Engineer: The target, a DUF1822 family protein from Cyanophyceae, has this sequence: MVETRTWRRGSGLIDWTYNLADRHHQIKQLLADGYQRRIWIADKIERLLDALGNFALVQDVTVDTWSGGEDSLAIASWQGAASRLRLVDFLQKTDEVVNIDFTLTLQCATPKTNGKLKELQIESGGSIFFFIELEDEGKLDLNTDTPIWLTFSLDVDIHAPISWGPVRDNTQNARLNGSRLSAFLHRLEQDIPAEFIGVDAPDYQGMVDRYGFFTPSIVGLDAIA

The starting design, a 91-residue minibinder, has this one: MNEKKQEKLLKLLDNPYQIFLQQLKNVIKKSGKDDTKAVKFFLMLLKVRLYRFESKLQAFNDDEDFKQFLKKRYRKQTRELRKVFREFKNK

Here is the predicted structure of the unmutated complex.
């Protein structure tokens, strides 16, 4: 009953990848300037934090720099507005950021035996990896179409209608949680904005697209029943 | 640091990059110019996989010099992957 969890943990079970830097010539010239780039990045991170909505909470964040070490930031336990301010302030003042890594606590629901819903928070259930392509002397690589990009990863398969290892029917959890995931994926494209590049899901091929998992035809099943 | 731990770490430092480089070359050969977007996405996927690997190695050891070595290696290796892709695009 409670022990009949039908989903599993993993690492990078599903990866959605997005381009943040517009291919437009003016944006690349803007981002080549260190001051303009760090203001732009800080703005994109604030939009990302807002886009999380009810889907996930930030659990922790690390920011790596070209020089590394003492010029990096780690917030090992996210404390709401104070941590947001600290992260944004750091990004606005730091030129040579190469990576920003978020660990997410997913906000999910699961059915209870009495027919009611149980709220479920899944610590380390997802990740967001922000990549800034810096080259020699910490200068942005202007020779790529994607100098600034991100990957959102699910590290659990609670949203998938089939879980692997062992194979289990996870349809009830997928139905309960699919709309929050889909809404978040839409907000990534619309609110940052970000350009969808692709999704990688080797154990879920044919079950996932840019906006989440395909649920077996629920409308058709409901019509039959 | 003892010699056995160093030897273990050295073995871990090399393996996935050479495989990923060969996979990228194979995808380029199979896709050609017909699907440059798919090759680009595969390159980005390989960068994410390499990043995860290097991050796990960094968690293995608290030595700051070792962590900096891994970060520099990651940057060099991803630059090399990008050069392979750029040469493909420019043909």

Where do they meet?

Analyst: The binder's second and third helices lie across the target's strands and neighboring loops. The target offers hydrophobic residues such as Phe129, Phe131 and Trp149, among acidic ones such as Asp64, Glu133 and Asp200. Every structure and outcome here is computed, not measured.

Engineer: Take R75H. The binder's Arg75, in helix 3, rests on target Trp66 and hydrogen-bonds to the backbone of Thr65 and Trp66.

Analyst: The modelled interaction holds level, so the starting design remains the incumbent, the best so far and the base for each step. Histidine packs against target Trp66 and Val98, perhaps offsetting the lost hydrogen bonds.

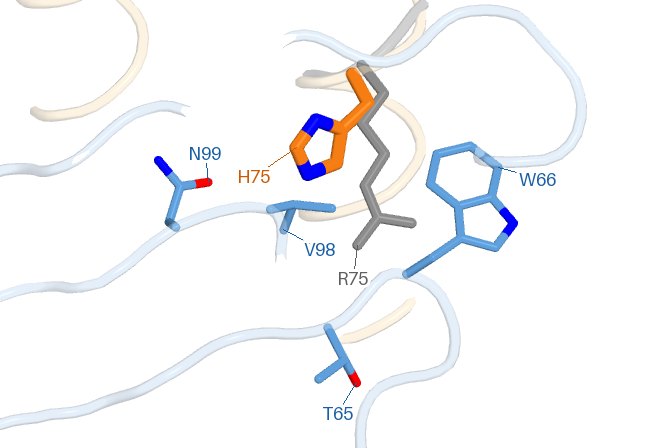
R75H near target Thr65, Trp66 and Val98, with the old side chain gray, the new one orange and target residues blue. Only one of the repeated predictions is pictured each time, with dashes for its possible hydrogen bonds; the text follows the consensus of the predictions, so the two can differ.

Engineer: What about R79S? Arg79, a turn further along, forms a salt bridge with target Asp136.

Analyst: Predicted stability is about the same, and the incumbent stays. Serine makes no lasting contact, which suggests that this bridge contributes little.

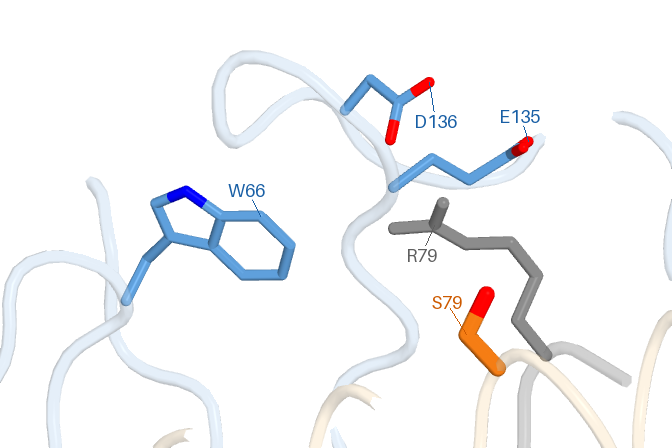
R79S with target Trp66, Glu135 and Asp136.

Engineer: And R82I? Arg82, also in helix 3, pairs with target Glu133, Glu135 and Asp141.

Analyst: That is predicted to destabilize the complex severely, and is dropped. No reliable binding arrangement emerges. Isoleucine probably leaves this acidic cluster without the positive charge it needs.

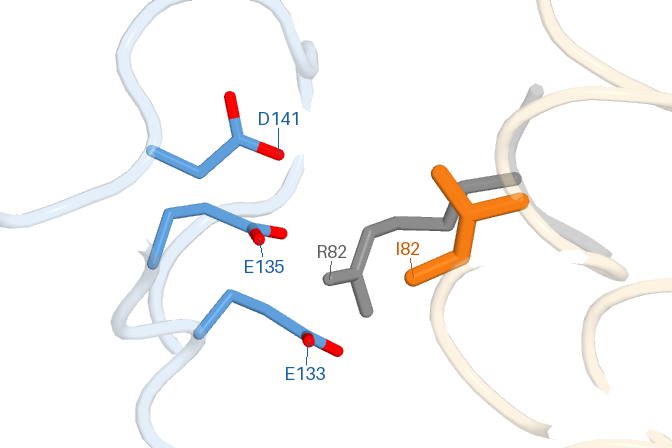
R82I overlaid on the earlier pose, with target Glu133, Glu135 and Asp141.

Engineer: Next, F41V with K89Y. Phe41 in helix 2 covers target Ile197, Gly198 and Val199, while Lys89 in helix 3 pairs with target Asp145.

Analyst: The pair is computed to be highly unfavorable and is discarded. The binder's placement becomes uncertain. Lost aromatic packing, lost charge or both could be responsible.

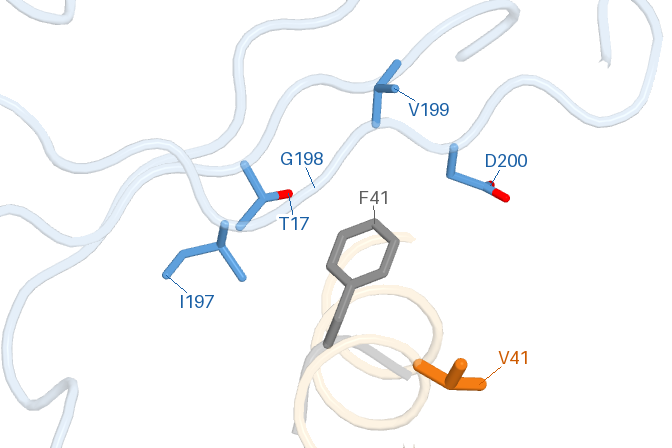
F41V overlaid on the earlier pose, with target Ile197, Gly198 and Val199.

Engineer: How does K71V fare? Lys71 in helix 3 makes a salt bridge with target Asp64.

Analyst: The modelled interaction gets much weaker, so lysine stays. Valine only grazes target Thr65. In this design, apparently, nothing makes up for the missing bridge.

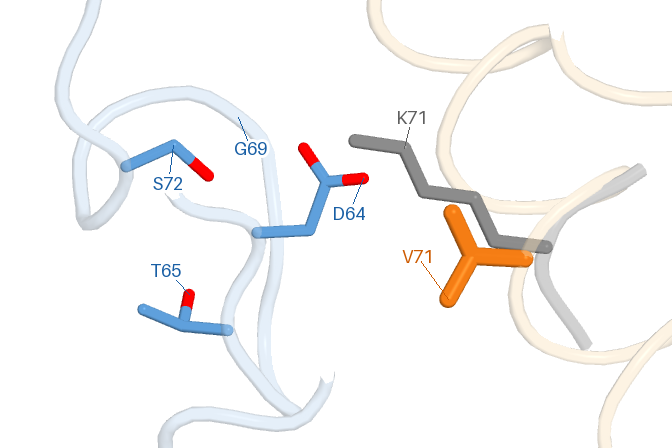
K71V with target Asp64 and Thr65.

Engineer: Then R79Y, at the arginine paired with target Asp136?

Analyst: The prediction hardly moves, and the incumbent stands. Tyrosine lies against target Glu135 instead. Together with the serine result, this suggests a tolerant position.

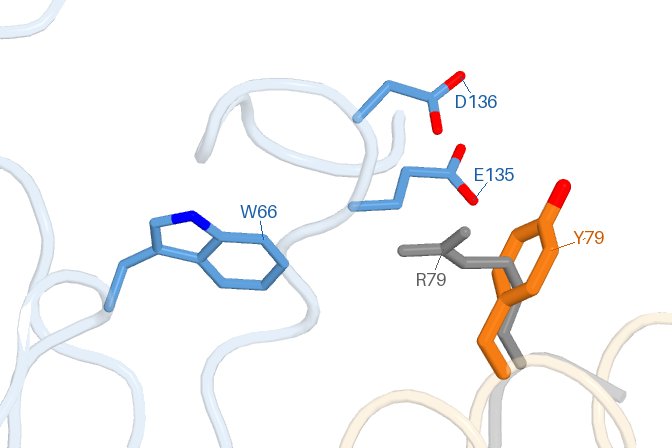
R79Y with target Trp66, Glu135 and Asp136.

Engineer: Consider F41I with M44Y. Phe41 covers target residues 197 to 199, and Met44, a turn away, nestles among target Thr17, Thr146, Trp149 and Ile197.

Analyst: They are predicted to destabilize the complex greatly and are rejected. The model cannot place the binder with confidence. Isoleucine may cover too little, or tyrosine may crowd its neighbors.

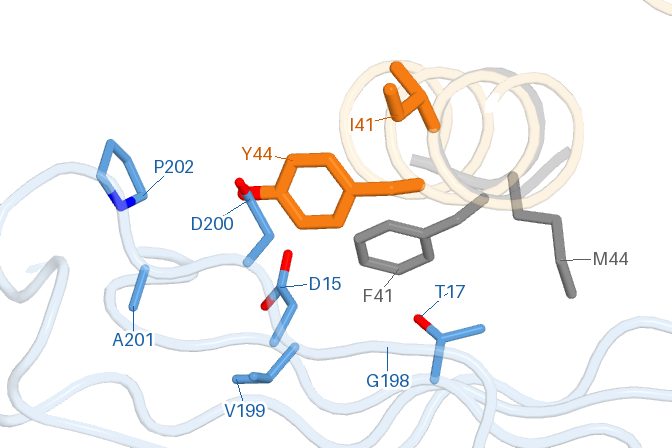
F41I and M44Y overlaid on the earlier pose, with target Thr17, Gly198 and Val199.

Engineer: What of F69V? Phe69 in helix 3 has no consistent contact with the target.

Analyst: The modelled interaction gets stronger, and this becomes the incumbent. Valine doesn't engage the target either, but nearby contacts shift. The binder's Gln68 and Lys71 gain backbone hydrogen bonds to target Ser67 and Thr65, respectively, while its Arg75 loses the bond to Thr65 and Gln68 leaves target Gly68. The helix may settle differently, though the contacts don't establish why that helps.

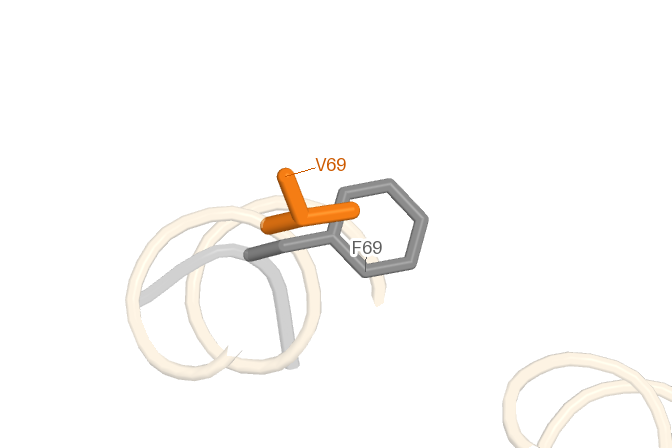
F69V, with no target residue near enough to draw.

Engineer: Now K37R with L45Y, both in helix 2. Lys37 has no regular partner, and Leu45 leans on target Asp200.

Analyst: This step is computed to be very unfavorable and isn't kept. It yields no dependable pose. Tyrosine might be too bulky there, but the arginine's effect can't be separated out.

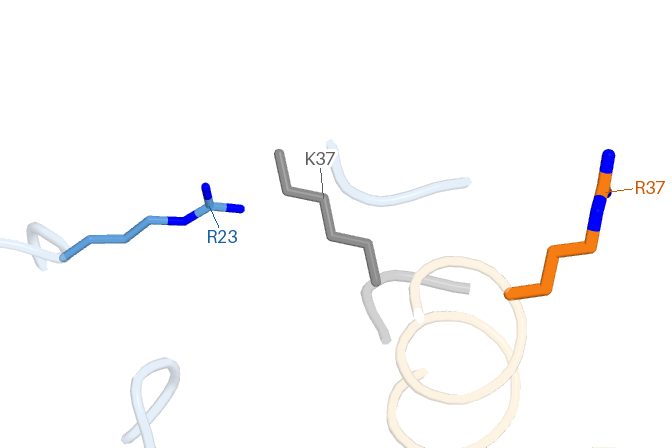
K37R overlaid on the earlier pose, with target Arg23.

Engineer: And Y74K with R75Y? Tyr74 in helix 3 brushes target Phe131, while Arg75 packs against target Trp66 and bonds to its backbone.

Analyst: The modelled interaction gets far weaker, so both are dropped. With the docking uncertain, contacts offer no explanation. Tyr74 may support the binder's own fold, or a large ring may fit poorly at 75.

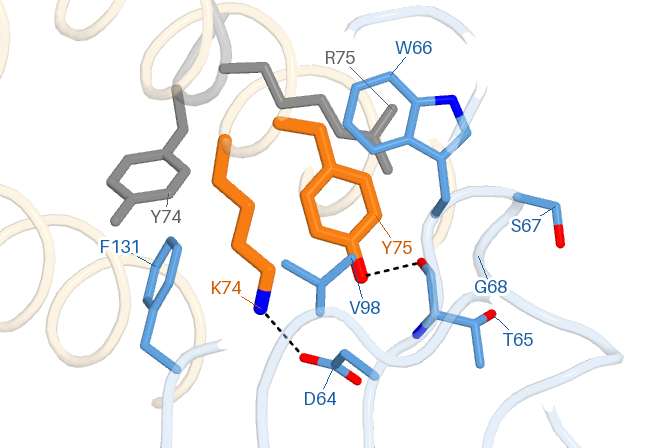
Y74K and R75Y with target Trp66, Val98 and Phe131.

Engineer: What does M44F do? In the incumbent, Met44 touches target Thr17, Thr146 and Trp149.

Analyst: It is predicted to destabilize the complex, so methionine stays. Phenylalanine keeps those partners and adds target Ile197, while the binder's Lys40 loses hydrogen bonds to target Thr144 and Thr146. A rigid ring plausibly fits less well than a flexible chain, despite touching more.

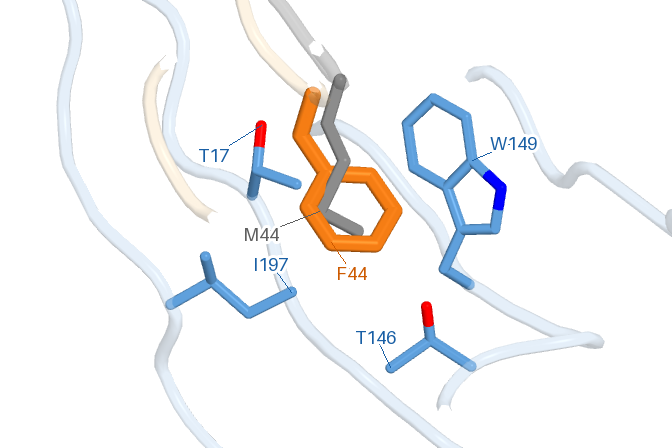
M44F with target Thr17, Thr146, Trp149 and Ile197.

Engineer: Take L45Y with Y51V. Leu45 meets target Asp200. Tyr51, also in helix 2, lies against target Asn99, Asp101, Phe129 and Phe131, hydrogen-bonding to Asp101.

Analyst: The combination is computed to be strongly unfavorable and is set aside. No convincing pose remains. Valine has neither tyrosine's ring nor its hydroxyl, but L45Y has now appeared in two unfavorable pairs, so either could be responsible.

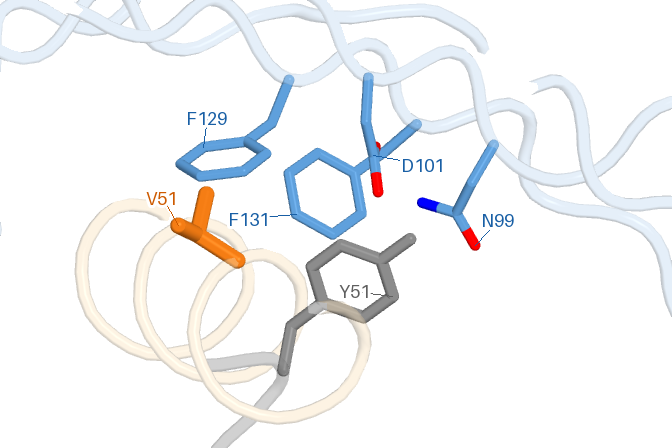
Y51V overlaid on the earlier pose, with target Asn99, Asp101, Phe129 and Phe131.

Engineer: How about L45K with Q68Y? Leu45 sits against target Asp200, and Gln68 in helix 3 bonds to the backbone of target Ser67.

Analyst: The modelled interaction is essentially unchanged, and neither is adopted. Lysine packs against Asp200 without forming a salt bridge, and tyrosine just skims Ser67. Both positions seem to allow some variation, unless the effects cancel.

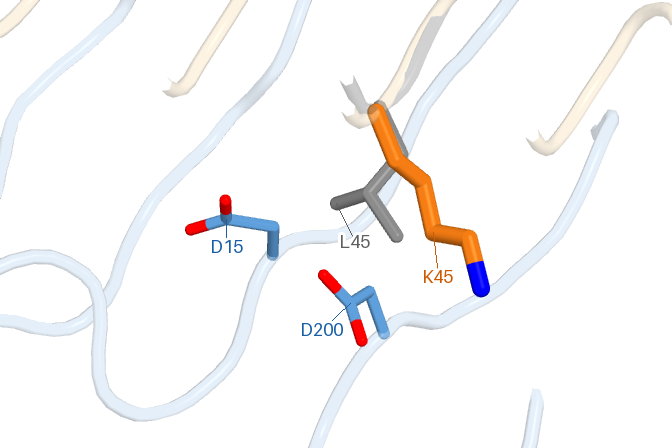
L45K with target Asp15 and Asp200.

Engineer: And K89R? In the incumbent, Lys89 makes only glancing contact with target Asp145.

Analyst: It is computed to be neutral, so the incumbent holds. Arginine lightly touches target Asn143. Exchanging one loosely engaged positive side chain for another probably changes little.

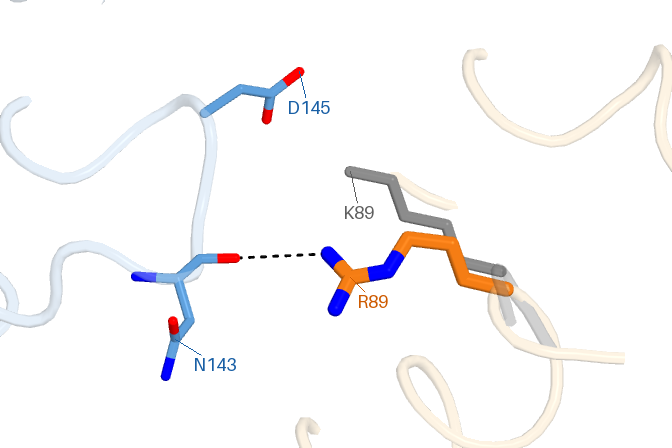
K89R with target Asn143 and Asp145.

Engineer: Next is K71V with R75I. Lys71 pairs with target Asp64 and bonds to the Thr65 backbone, while Arg75 packs and hydrogen-bonds at target Trp66.

Analyst: Predicted stability stays level, and the pair isn't carried forward. Valine makes only faint contacts, but isoleucine packs against target Trp66, Val98 and Leu134. Since K71V alone is costly in the starting design, this hydrophobic packing may compensate, although Val69 is now present too.

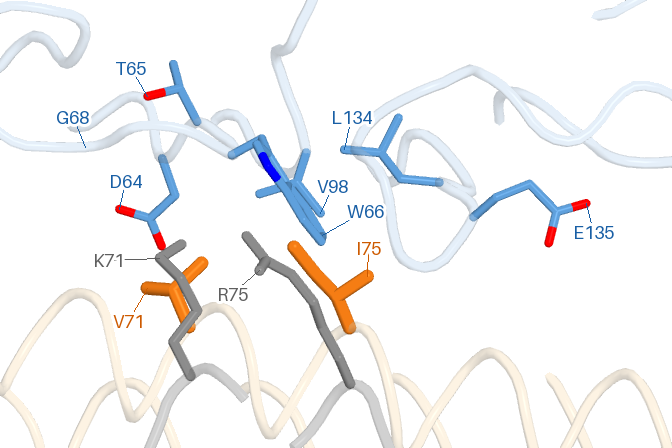
K71V and R75I with target Asp64, Trp66, Val98 and Leu134.

Engineer: What about S55K with R75I? Ser55 in helix 2 scarcely reaches target Asp101, and Arg75 still engages target Trp66.

Analyst: Together they are predicted to stabilize the complex, giving a new incumbent. Lys55 forms a salt bridge with Asp101, and Ile75 again meets target Trp66, Val98 and Leu134. The binder's Lys40 and Gln68 lose hydrogen bonds, but the added charge pairing and hydrophobic packing seem to outweigh that. Neither replacement appears alone, so the credit can't be divided.

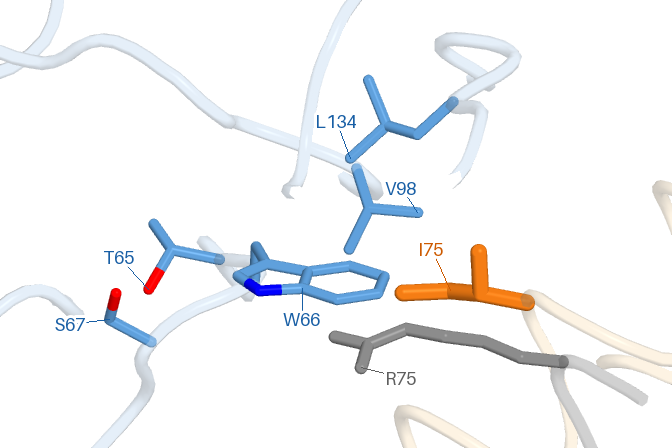
R75I with target Trp66, Val98 and Leu134.

Engineer: Then Y74V with R86E? Tyr74 lightly touches target Val98, Asn99 and Phe131, and Arg86 in helix 3 pairs with target Asp141.

Analyst: The modelled interaction gets much weaker, and the incumbent is retained. Valine loses contact, glutamate puts a negative charge beside Asp141, and the binder's Tyr51 loses its hold on target Asp101. Repulsion and lost aromatic support may both contribute.

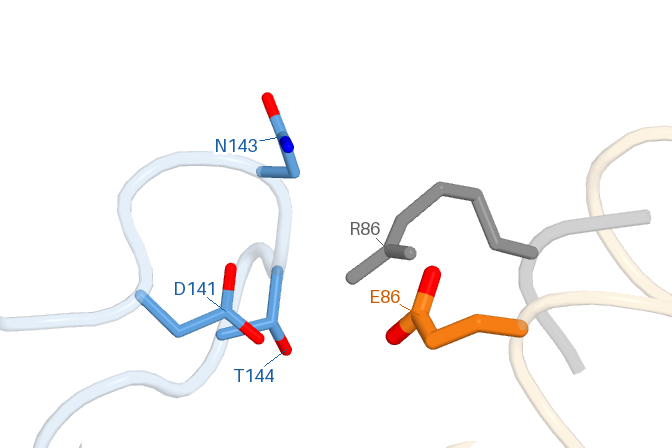
R86E with target Asp141, Asn143 and Thr144.

Engineer: And K47E with R82D? Lys47 in helix 2 rests on target Trp149 and pairs with Glu133. Arg82 pairs with target Glu133 and Asp141 and bonds to the Leu134 backbone.

Analyst: These are predicted to destabilize the complex sharply and are discarded. The binder shifts, and neither new residue holds a target contact. The acidic patch probably repels the new carboxylates, though their separate effects are unknown.

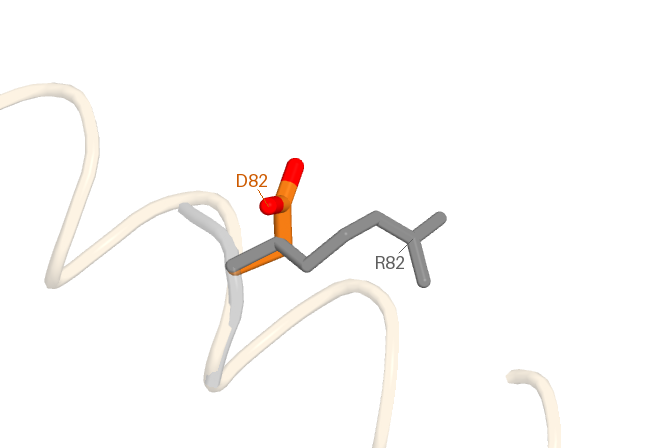
R82D, with the old binder overlaid on the new pose and no target residue near enough to draw.

Engineer: Which design comes out best overall?

Analyst: The one carrying S55K, F69V and R75I. Its modelled interaction is far stronger than the starting design's, and its interface is confidently predicted. Its sequence is: MNEKKQEKLLKLLDNPYQIFLQQLKNVIKKSGKDDTKAVKFFLMLLKVRLYRFEKKLQAFNDDEDFKQVLKKRYIKQTRELRKVFREFKNK

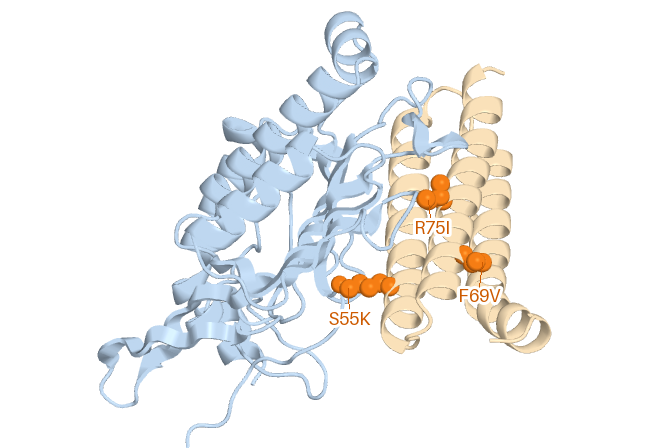
The final complex, with the target pale blue, the binder pale orange and the side chains that differ from the start as orange spheres.

Engineer: So what does this target want from a binder?

Analyst: The predictions favor hydrophobic packing flanked by positive charge. On the binder's helix 2, that means flexible Met44 and compact Val48 against target Trp149, Phe41 over target Ile197 to Val199, and Tyr51 against target Phe129 and Phe131. On helix 3, they favor Ile75 against target Trp66, Val98 and Leu134, with valine over phenylalanine at 69.

Among the binder's charges, Arg82 has the clearest support, facing target Glu133 and Asp141 alongside Lys47 and Arg86. Lys55 and Lys71 pair with target Asp101 and Asp64, respectively, and the unvaried Arg49 and Arg52 with Asp200 and Asp15. Binder position 79 looks tolerant, and 89 accepts either lysine or arginine.

The predictions argue against removing the charge at binder position 82 or putting a ring at 44. More tentatively, since the evidence comes from paired replacements, they disfavor acids at 47, 82 and 86, tyrosine at 45, and loss of the aromatics at 41, 51 and 74.